Scientist: What surface does our minibinder cover on the DUF3718 domain-containing protein from Paraglaciecola?

The target is: MKKIIIGSIITAGILLTGSAQAKYIDKNTEANLVKICEAIKSNSRIRLNLAIEDSGITAKAVSKGLVCNGYDPVTFAIINKAQNTAKFMARKGNVDYEALLAKL

The starting binder is: DDDDDEEGQVFFVFYDDDLLFIGMKDEKNNEYLVAIRRKGKEPEYFELKDKELYKRFMKLFMELRKKGKSADEIFKELVEFIEKNQ

Co-folded model of the target and the binder:
Amino acid sequence: MKKIIIGSIITAGILLTGSAQAKYIDKNTEANLVKICEAIKSNSRIRLNLAIEDSGITAKAVSKGLVCNGYDPVTFAIINKAQNTAKFMARKGNVDYEALLAKL
Amino acid sequence: DDDDDEEGQVFFVFYDDDLLFIGMKDEKNNEYLVAIRRKGKEPEYFELKDKELYKRFMKLFMELRKKGKSADEIFKELVEFIEKNQ
């Protein structure tokens, strides 16, 4: 049995039938978030930028509001040896990249 | 310039080959949502009634992952948590 989540309809990925009785994390949102995490790992700035654009989430919102497997985007990139996407996300989130590196 | 303007929806994504777990926190609107997808199965959705239950739910999930529990074991424990606390 699928539990239907009652919530906000503010995301473009929520299609509610007849009434705003159900909220859920849309399947497209699920896929987009995973795609962003994978793009961070890939070390490809181009792939990451496209994934963020496709998601409809701003790069700043991603930098501040996404956690990938327990890590913020910059740390997630660093632990995956993805220096280019780490610097990309650090710039978008106003994170001191060098200070973070020193702690790892 | 205020990080509070950026505290809208926060997404916690945990994934591997067998499990996708997504938490969404929206403190401004008091909304706490979870989607869990086990490999080859339909997604399951949960709404946590408040921030404290969401935090406990997320903590339980992370502890179970750290212990190396299977996707099915994690799902069962999380459902039991919901049944006991909501």
């Amino acid at each position: 049995m699928k539990k239907i989540i009652i919530g906000s309809i503010i995301t473009a990925g929520i299609l509610l039938t007849g009434s705003a009785q159900a909220k859920y994390i849309d399947k497209n949102t699920e896929a987009n978030l995973v795609k962003i995490c994978e793009a961070i790992k890939s070390n490809s700035r181009i792939r990451l930028n496209l994934a963020i654009e496709d998601s409809g989430i701003t790069a700043k919102a991603v930098s501040k509001g996404l956690v990938c497997n327990g890590y913020d985007p910059v740390t997630f990139a660093i632990i995956n040896k993805a220096q280019n996407t780490a610097k990309f996300m650090a710039r978008k989130g106003n994170v001191d990249y060098e200070a973070l590196l020193a702690k790892l | 310039d205020d990080d509070d303007d950026e505290e809208g929806q926060v997404f916690f994504v945990f994934y591997d080959d067998d499990l996708l777990f997504i938490g969404m926190k929206d403190e401004k609107n008091n909304e706490y949502l979870v989607a869990i997808r086990r490999k080859g199965k339909e997604p399951e959705y949960f709404e946590l009634k408040d921030k404290e239950l969401y935090k406990r739910f997320m903590k339980l999930f992370m502890e179970l992952r750290k212990k190396g529990k299977s996707a099915d074991e994690i799902f069962k424990e999380l459902v039991e948590f919901i049944e006991k606390n909501q």

Colleague: It covers the edge of a short strand, a neighboring helix face and the loop leading into that helix. The binder's first strand pairs with the target's through backbone hydrogen bonds. All structures and binding changes here are computed, not measured. Each trial builds on the best design so far, the baseline.

Scientist: Binder Tyr15 touches target Val34, Cys37, Glu38 and Asn69, hydrogen bonding to Glu38 and, by its backbone, to Asn69. Binder Glu47 has no steady contact. What does swapping Tyr15 to Val and Glu47 to Met do to binding?

Colleague: It greatly weakens predicted binding, leaving no reliable bound arrangement. Valine may be too short to cover the helix, though the swaps are not separated.

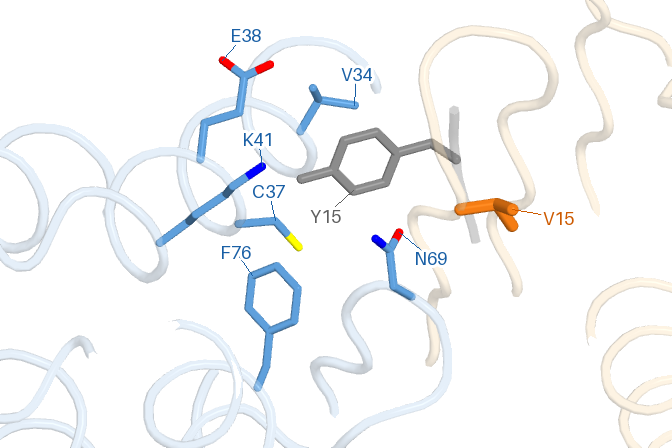
Tyr15 to Val, old side chain gray and new orange, with target Val34, Glu38 and Asn69 in blue. Only one of the repeated predictions is pictured each time, with dashes for its possible hydrogen bonds; only those that persist from model to model count as bonds in the text.

Scientist: Binder Phe11 rests against target Thr29 and Leu33, and pairs its backbone with Gly65 and Val67. Does Phe11 to Gly make a weaker or stronger partner?

Colleague: Much weaker, the prediction suggests. The binder shifts, and Gly11 keeps only the bond to target Val67. Removing the ring probably uncovers nonpolar surface and loosens the strand.

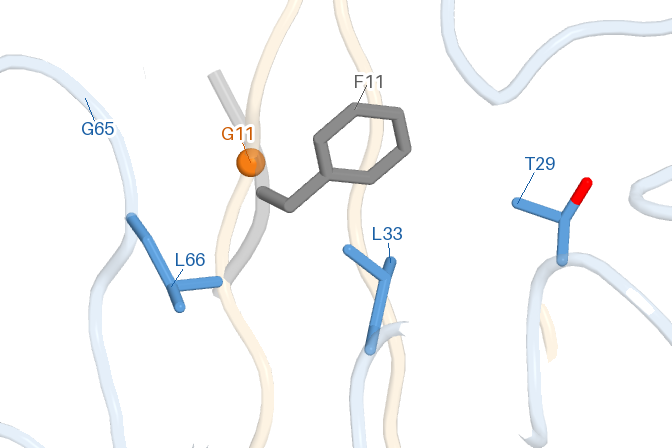
Phe11 to Gly, with target Thr29, Leu33 and Gly65.

Scientist: Would binder Tyr15 to Arg, replacing the ring beside target Glu38, compromise the hold?

Colleague: Yes, a severe loss is predicted, with no dependable placement. Arginine could in principle pair with glutamate, but charge apparently cannot replace the ring's packing.

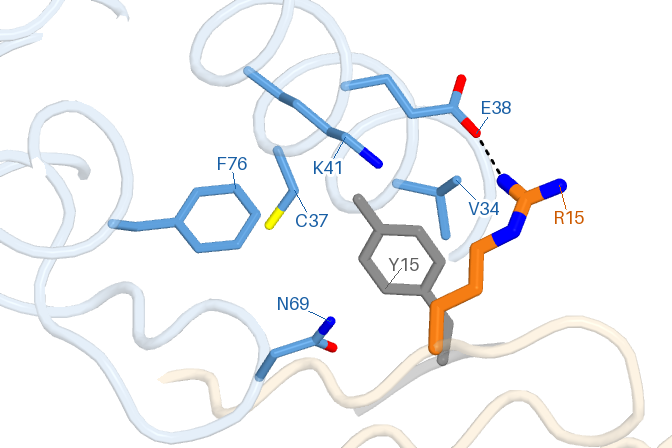
Tyr15 to Arg, with target Glu38 and Lys41.

Scientist: Binder Phe14 touches target Asn69 and Gly70, while Tyr15 lies against the target helix. Does Phe14 to Leu with Tyr15 to Glu cost us anything?

Colleague: Yes, much of the predicted binding, and no convincing complex forms. The new glutamate may repel target Glu38 while sacrificing packing. The leucine's share is unknown.

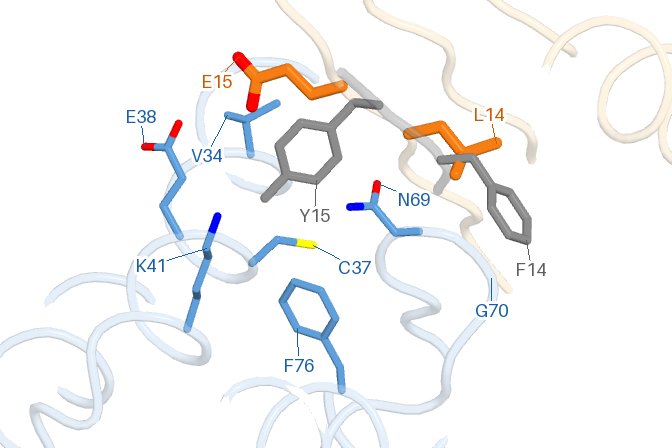
Phe14 to Leu and Tyr15 to Glu, with target Glu38, Asn69 and Gly70.

Scientist: Binder Val10, in the first strand, touches target Gly65. So if I introduce Val10 to His, does binding go down?

Colleague: No, predicted binding goes up, and His10 enters the baseline. It still touches target Gly65, but the binder shifts: its Asp4 gains a salt bridge to target Lys60, and its Ile22 leaves target Ile25. The histidine's own contact does not explain the gain.

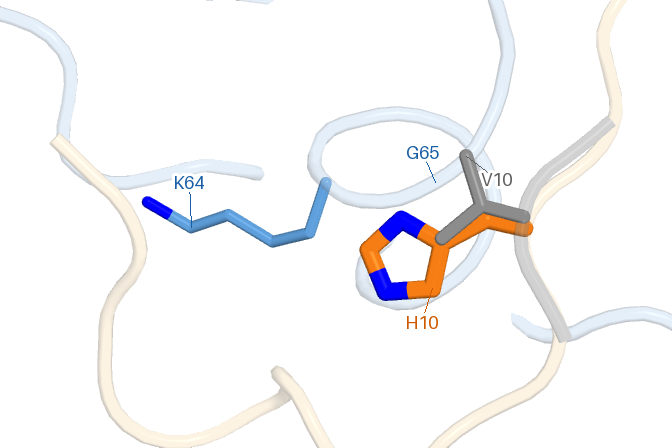
Val10 to His, with target Lys64 and Gly65.

Scientist: Binder Phe12 sits on target Val67, and Glu83, in the binder's second helix, touches target Met1. What do Phe12 to Val and Glu83 to Lys do?

Colleague: Nothing notable; predicted binding holds steady, and neither is kept. Val12 still meets target Val67, while Lys83 has no lasting contact. A ring seems dispensable at position 12, at least in this pairing.

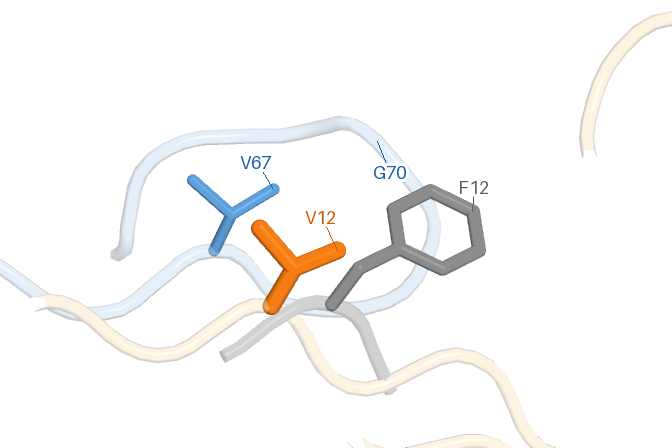
Phe12 to Val, with target Val67 and Gly70.

Scientist: Take binder Tyr15 to Asn, replacing the ring on the target helix, with Phe46 to Tyr, at a fourth-strand site lacking steady contact. Weaker or stronger?

Colleague: Far weaker, as modelled. Asn15 retains only the backbone bond to target Asn69, and Tyr46 reaches target Met1 and Lys3. The lost helix packing probably outweighs those additions.

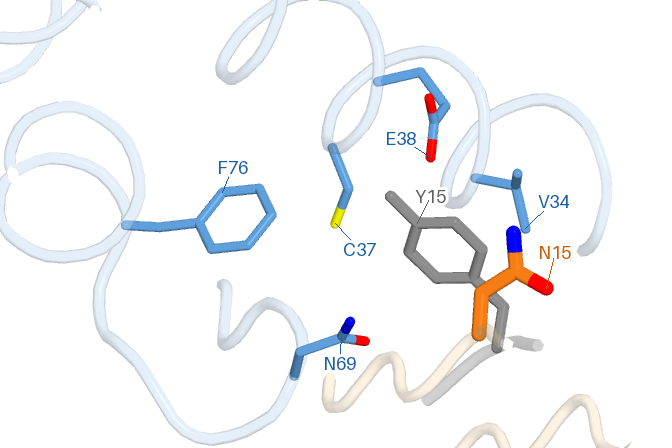
Tyr15 to Asn, with target Val34, Glu38 and Asn69.

Scientist: Binder Met24, in the second strand, leans on target Ile25. Would Met24 to Ile compromise the hold?

Colleague: Unlikely; the hold is predicted to tighten, so Ile24 joins His10 in the baseline. It touches the same residue, while a shift breaks the bridge from binder Asp4 to target Lys60. A stiffer, branched side chain may fit this nonpolar spot better.

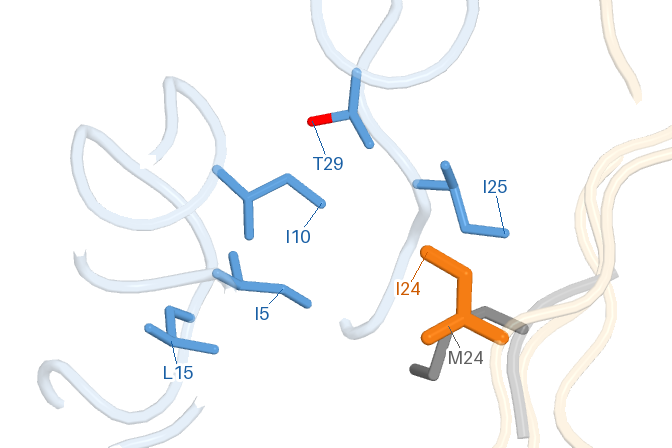
Met24 to Ile, with target Ile25 and Thr29.

Scientist: Binder Ile22 and Ile24 both touch target Ile25, and Ile22 also meets target Glu30 and Leu33. Does Ile22 to Arg with Ile24 to Lys cost anything?

Colleague: Yes, predicted binding falls sharply, and the binder has no reliable placement. Burying two charges against largely nonpolar surface is probably costly, though neither swap can be blamed alone.

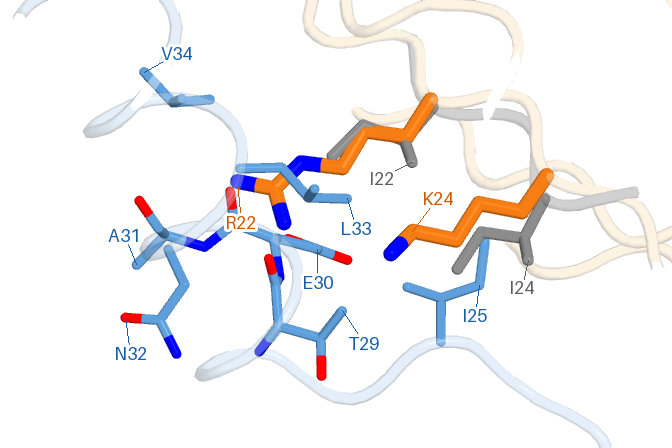
Ile22 to Arg and Ile24 to Lys, laid onto the earlier pose, with target Ile25, Glu30 and Leu33.

Scientist: Binder Lys28 sits in a loop without steady target contact. If I introduce Lys28 to Tyr, does binding go down?

Colleague: No, it holds steady in the prediction, and the baseline stays. Tyrosine finds no lasting partner either, which probably explains the indifference.

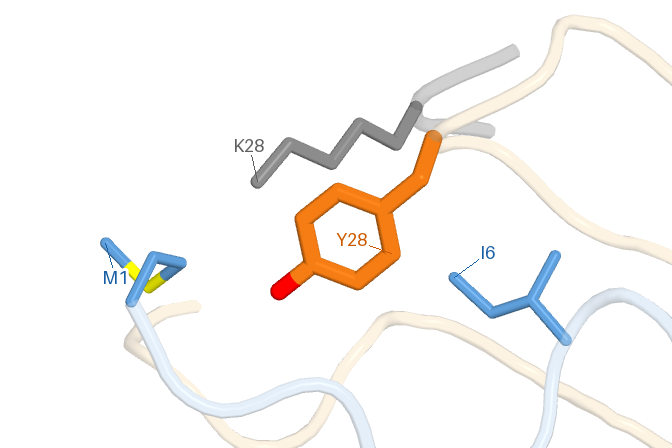
Lys28 to Tyr, with target Met1 and Ile6.

Scientist: Binder Gln9 grazes target Ile4 and Gly65, and binder Phe12 covers target Val67. What do Gln9 to Phe and Phe12 to Leu do?

Colleague: They weaken predicted binding. Phe9 reaches target Ile6, but Leu12 only brushes target Val67 as the binder shifts. Losing the packing that valine preserved might matter, but so might the swap at position 9.

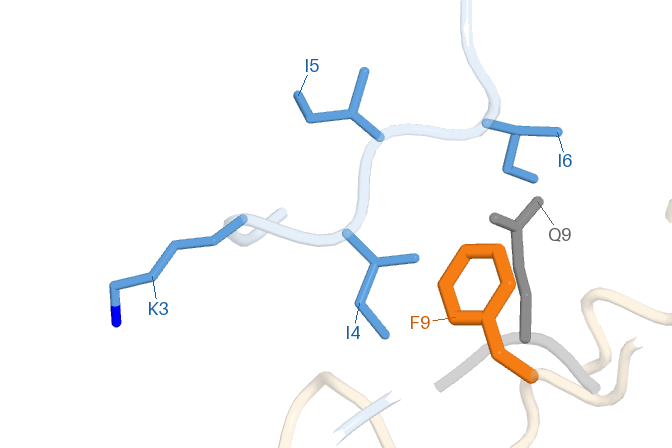
Gln9 to Phe, with target Ile4 and Ile6.

Scientist: In this baseline, binder Phe11 nestles among target Leu33, Ile57 and Leu66. Is the Phe11 to Asn variant weaker or stronger?

Colleague: Much weaker, it appears from the prediction. Asn11 keeps the backbone pairing and touches target Leu33, but loses Ile57 and Leu66. Together with the glycine result, this suggests strand pairing needs support from a large hydrophobic side chain here.

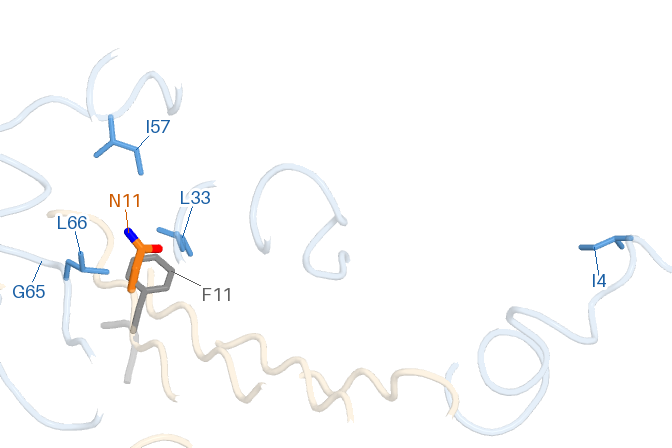
Phe11 to Asn, with target Leu33, Ile57 and Leu66.

Scientist: Binder Ile24 rests on target Ile25, while binder Lys28 has no steady partner. Would Ile24 to Pro with Lys28 to Ile compromise the hold?

Colleague: Yes, badly, by prediction, and no trustworthy complex emerges. Proline lacks a backbone amide hydrogen and may distort the binder's sheet. It is the likelier cause, though not isolated.

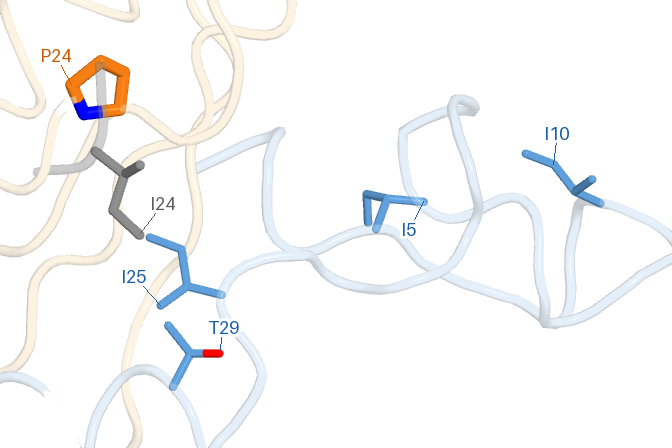
Ile24 to Pro, with target Ile25 and Thr29.

Scientist: Binder Gln9 skims target Ile4 and Gly65, and binder His10 lies against that glycine. Does Gln9 to Ile with His10 to Lys cost us anything?

Colleague: Yes, predicted binding drops. Ile9 grazes target Gly65, while Lys10 keeps that contact and hydrogen bonds to the backbone of target Lys64. The binder shifts, gaining some contacts but losing its Glu31 salt bridge and Leu33 packing with target Lys23. That trade may be unfavorable.

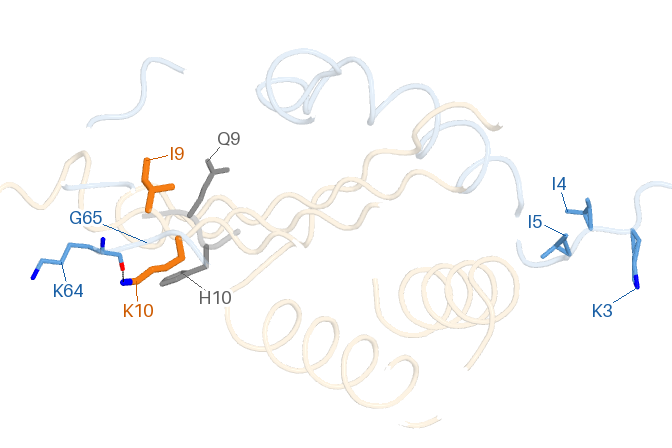
Gln9 to Ile and His10 to Lys, with target Ile4, Lys64 and Gly65.

Scientist: Binder Tyr15 still spans the target helix, and the binder's own Val34, in its third strand, just brushes target Ile25. If I introduce Tyr15 to Leu and Val34 to Leu, does binding go down?

Colleague: No, predicted binding holds, and neither is kept. Leu15 touches target Glu38 and retains the backbone bond to Asn69, while Leu34 only brushes target Ile25. Binder Tyr45 gains packing with target Ile25 and a hydrogen bond to Glu30. Leucine may supply enough nonpolar bulk, or the new contacts may compensate.

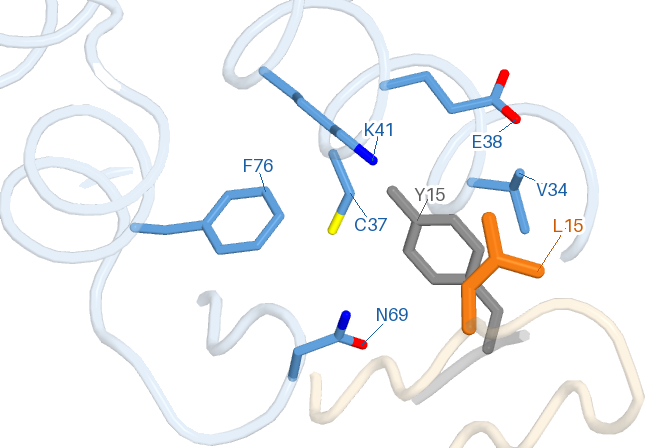
Tyr15 to Leu, with target Val34, Glu38 and Asn69.

Scientist: Binder Asp1, at the chain's tip, scarcely reaches target Lys60. What does Asp1 to Tyr do?

Colleague: Nothing notable to computed binding, so the baseline stands. Tyr1 makes no steady contact, and there is probably little to lose there.

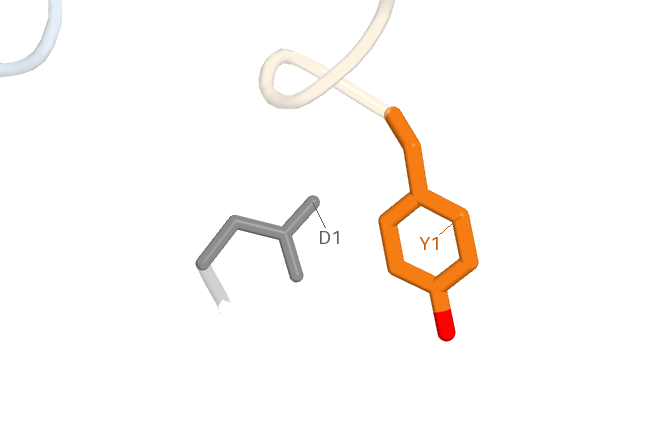
Asp1 to Tyr, the old binder laid onto the new pose, with no target residue close enough to draw.

Scientist: Binder Glu6, in the opening loop, has no steady contact, and binder Glu47, in the fourth strand, now touches target Lys23. With Glu6 to Gln and Glu47 to Gln, is it a weaker or stronger partner?

Colleague: Stronger, the prediction suggests, and both are kept. Gln6 hydrogen bonds to the backbone of target Gly56 and Thr58 and to the Thr58 side chain, and lies against Ile57 and Ala61. Gln47 only grazes target Lys23. Unlike glutamate, glutamine can donate hydrogen bonds, which may let it settle against this target loop, though neither swap is tested alone.

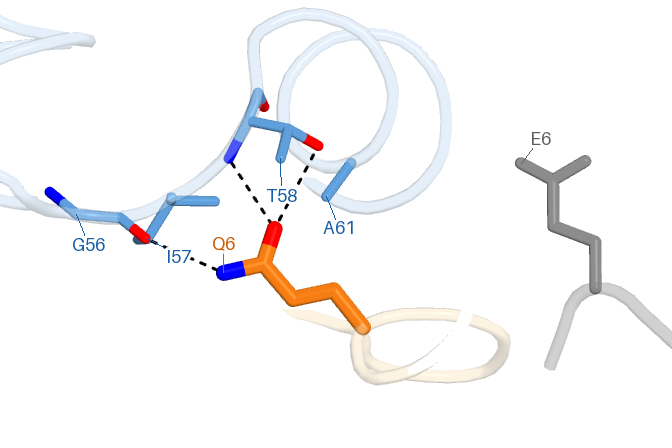
Glu6 to Gln, the old binder laid onto the new pose, with target Gly56, Ile57, Thr58 and Ala61.

Scientist: Which design comes out best overall?

Colleague: The one carrying Val10 to His, Met24 to Ile, Glu6 to Gln and Glu47 to Gln. Its predicted binding is far better than the starting design's, and its interface is modelled with confidence.

Its sequence is: DDDDDQEGQHFFVFYDDDLLFIGIKDEKNNEYLVAIRRKGKEPEYFQLKDKELYKRFMKLFMELRKKGKSADEIFKELVEFIEKNQ

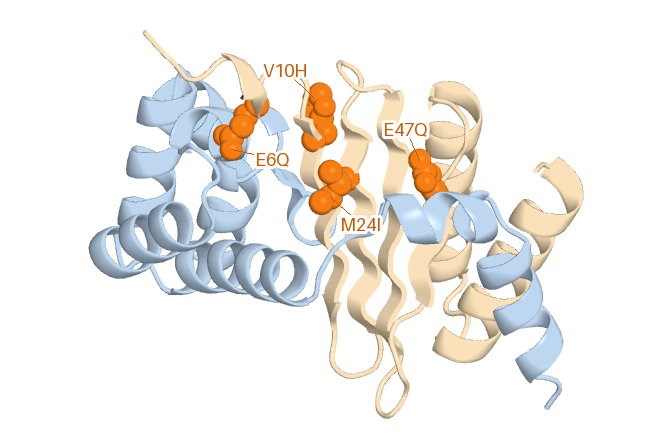
The whole final complex, target pale blue and binder pale orange, with side chains that differ from the start as orange spheres.

Scientist: So what does this target want from a binder?

Colleague: The predictions favor a strand that pairs, through binder Phe11 and Val13, with target Gly65, Val67 and Asn69, backed by hydrophobic packing. Binder position 11 wants a large nonpolar group against target Leu33, Ile57 and Leu66. Position 15 suits tyrosine along the target helix, with leucine tolerated in the one combination tried. Isoleucines at binder positions 22 and 24 cover target Leu33 and Ile25.

Around that core, they favor binder His10 and the Gln6 and Gln47 pair, with Gln6 bonding to the target loop at Thr58. The best design also has salt bridges from binder Glu31 to target Lys23 and from binder Arg37 to target Glu30.

They disfavor glycine or asparagine at binder position 11, and variants with short or charged side chains at 15, charges at 22 and 24, or proline at 24. Both variants with a hydrophobic residue at 9 also fare worse, though each carries another swap. Tyrosine at the outlying positions 1 and 28 brings no predicted benefit.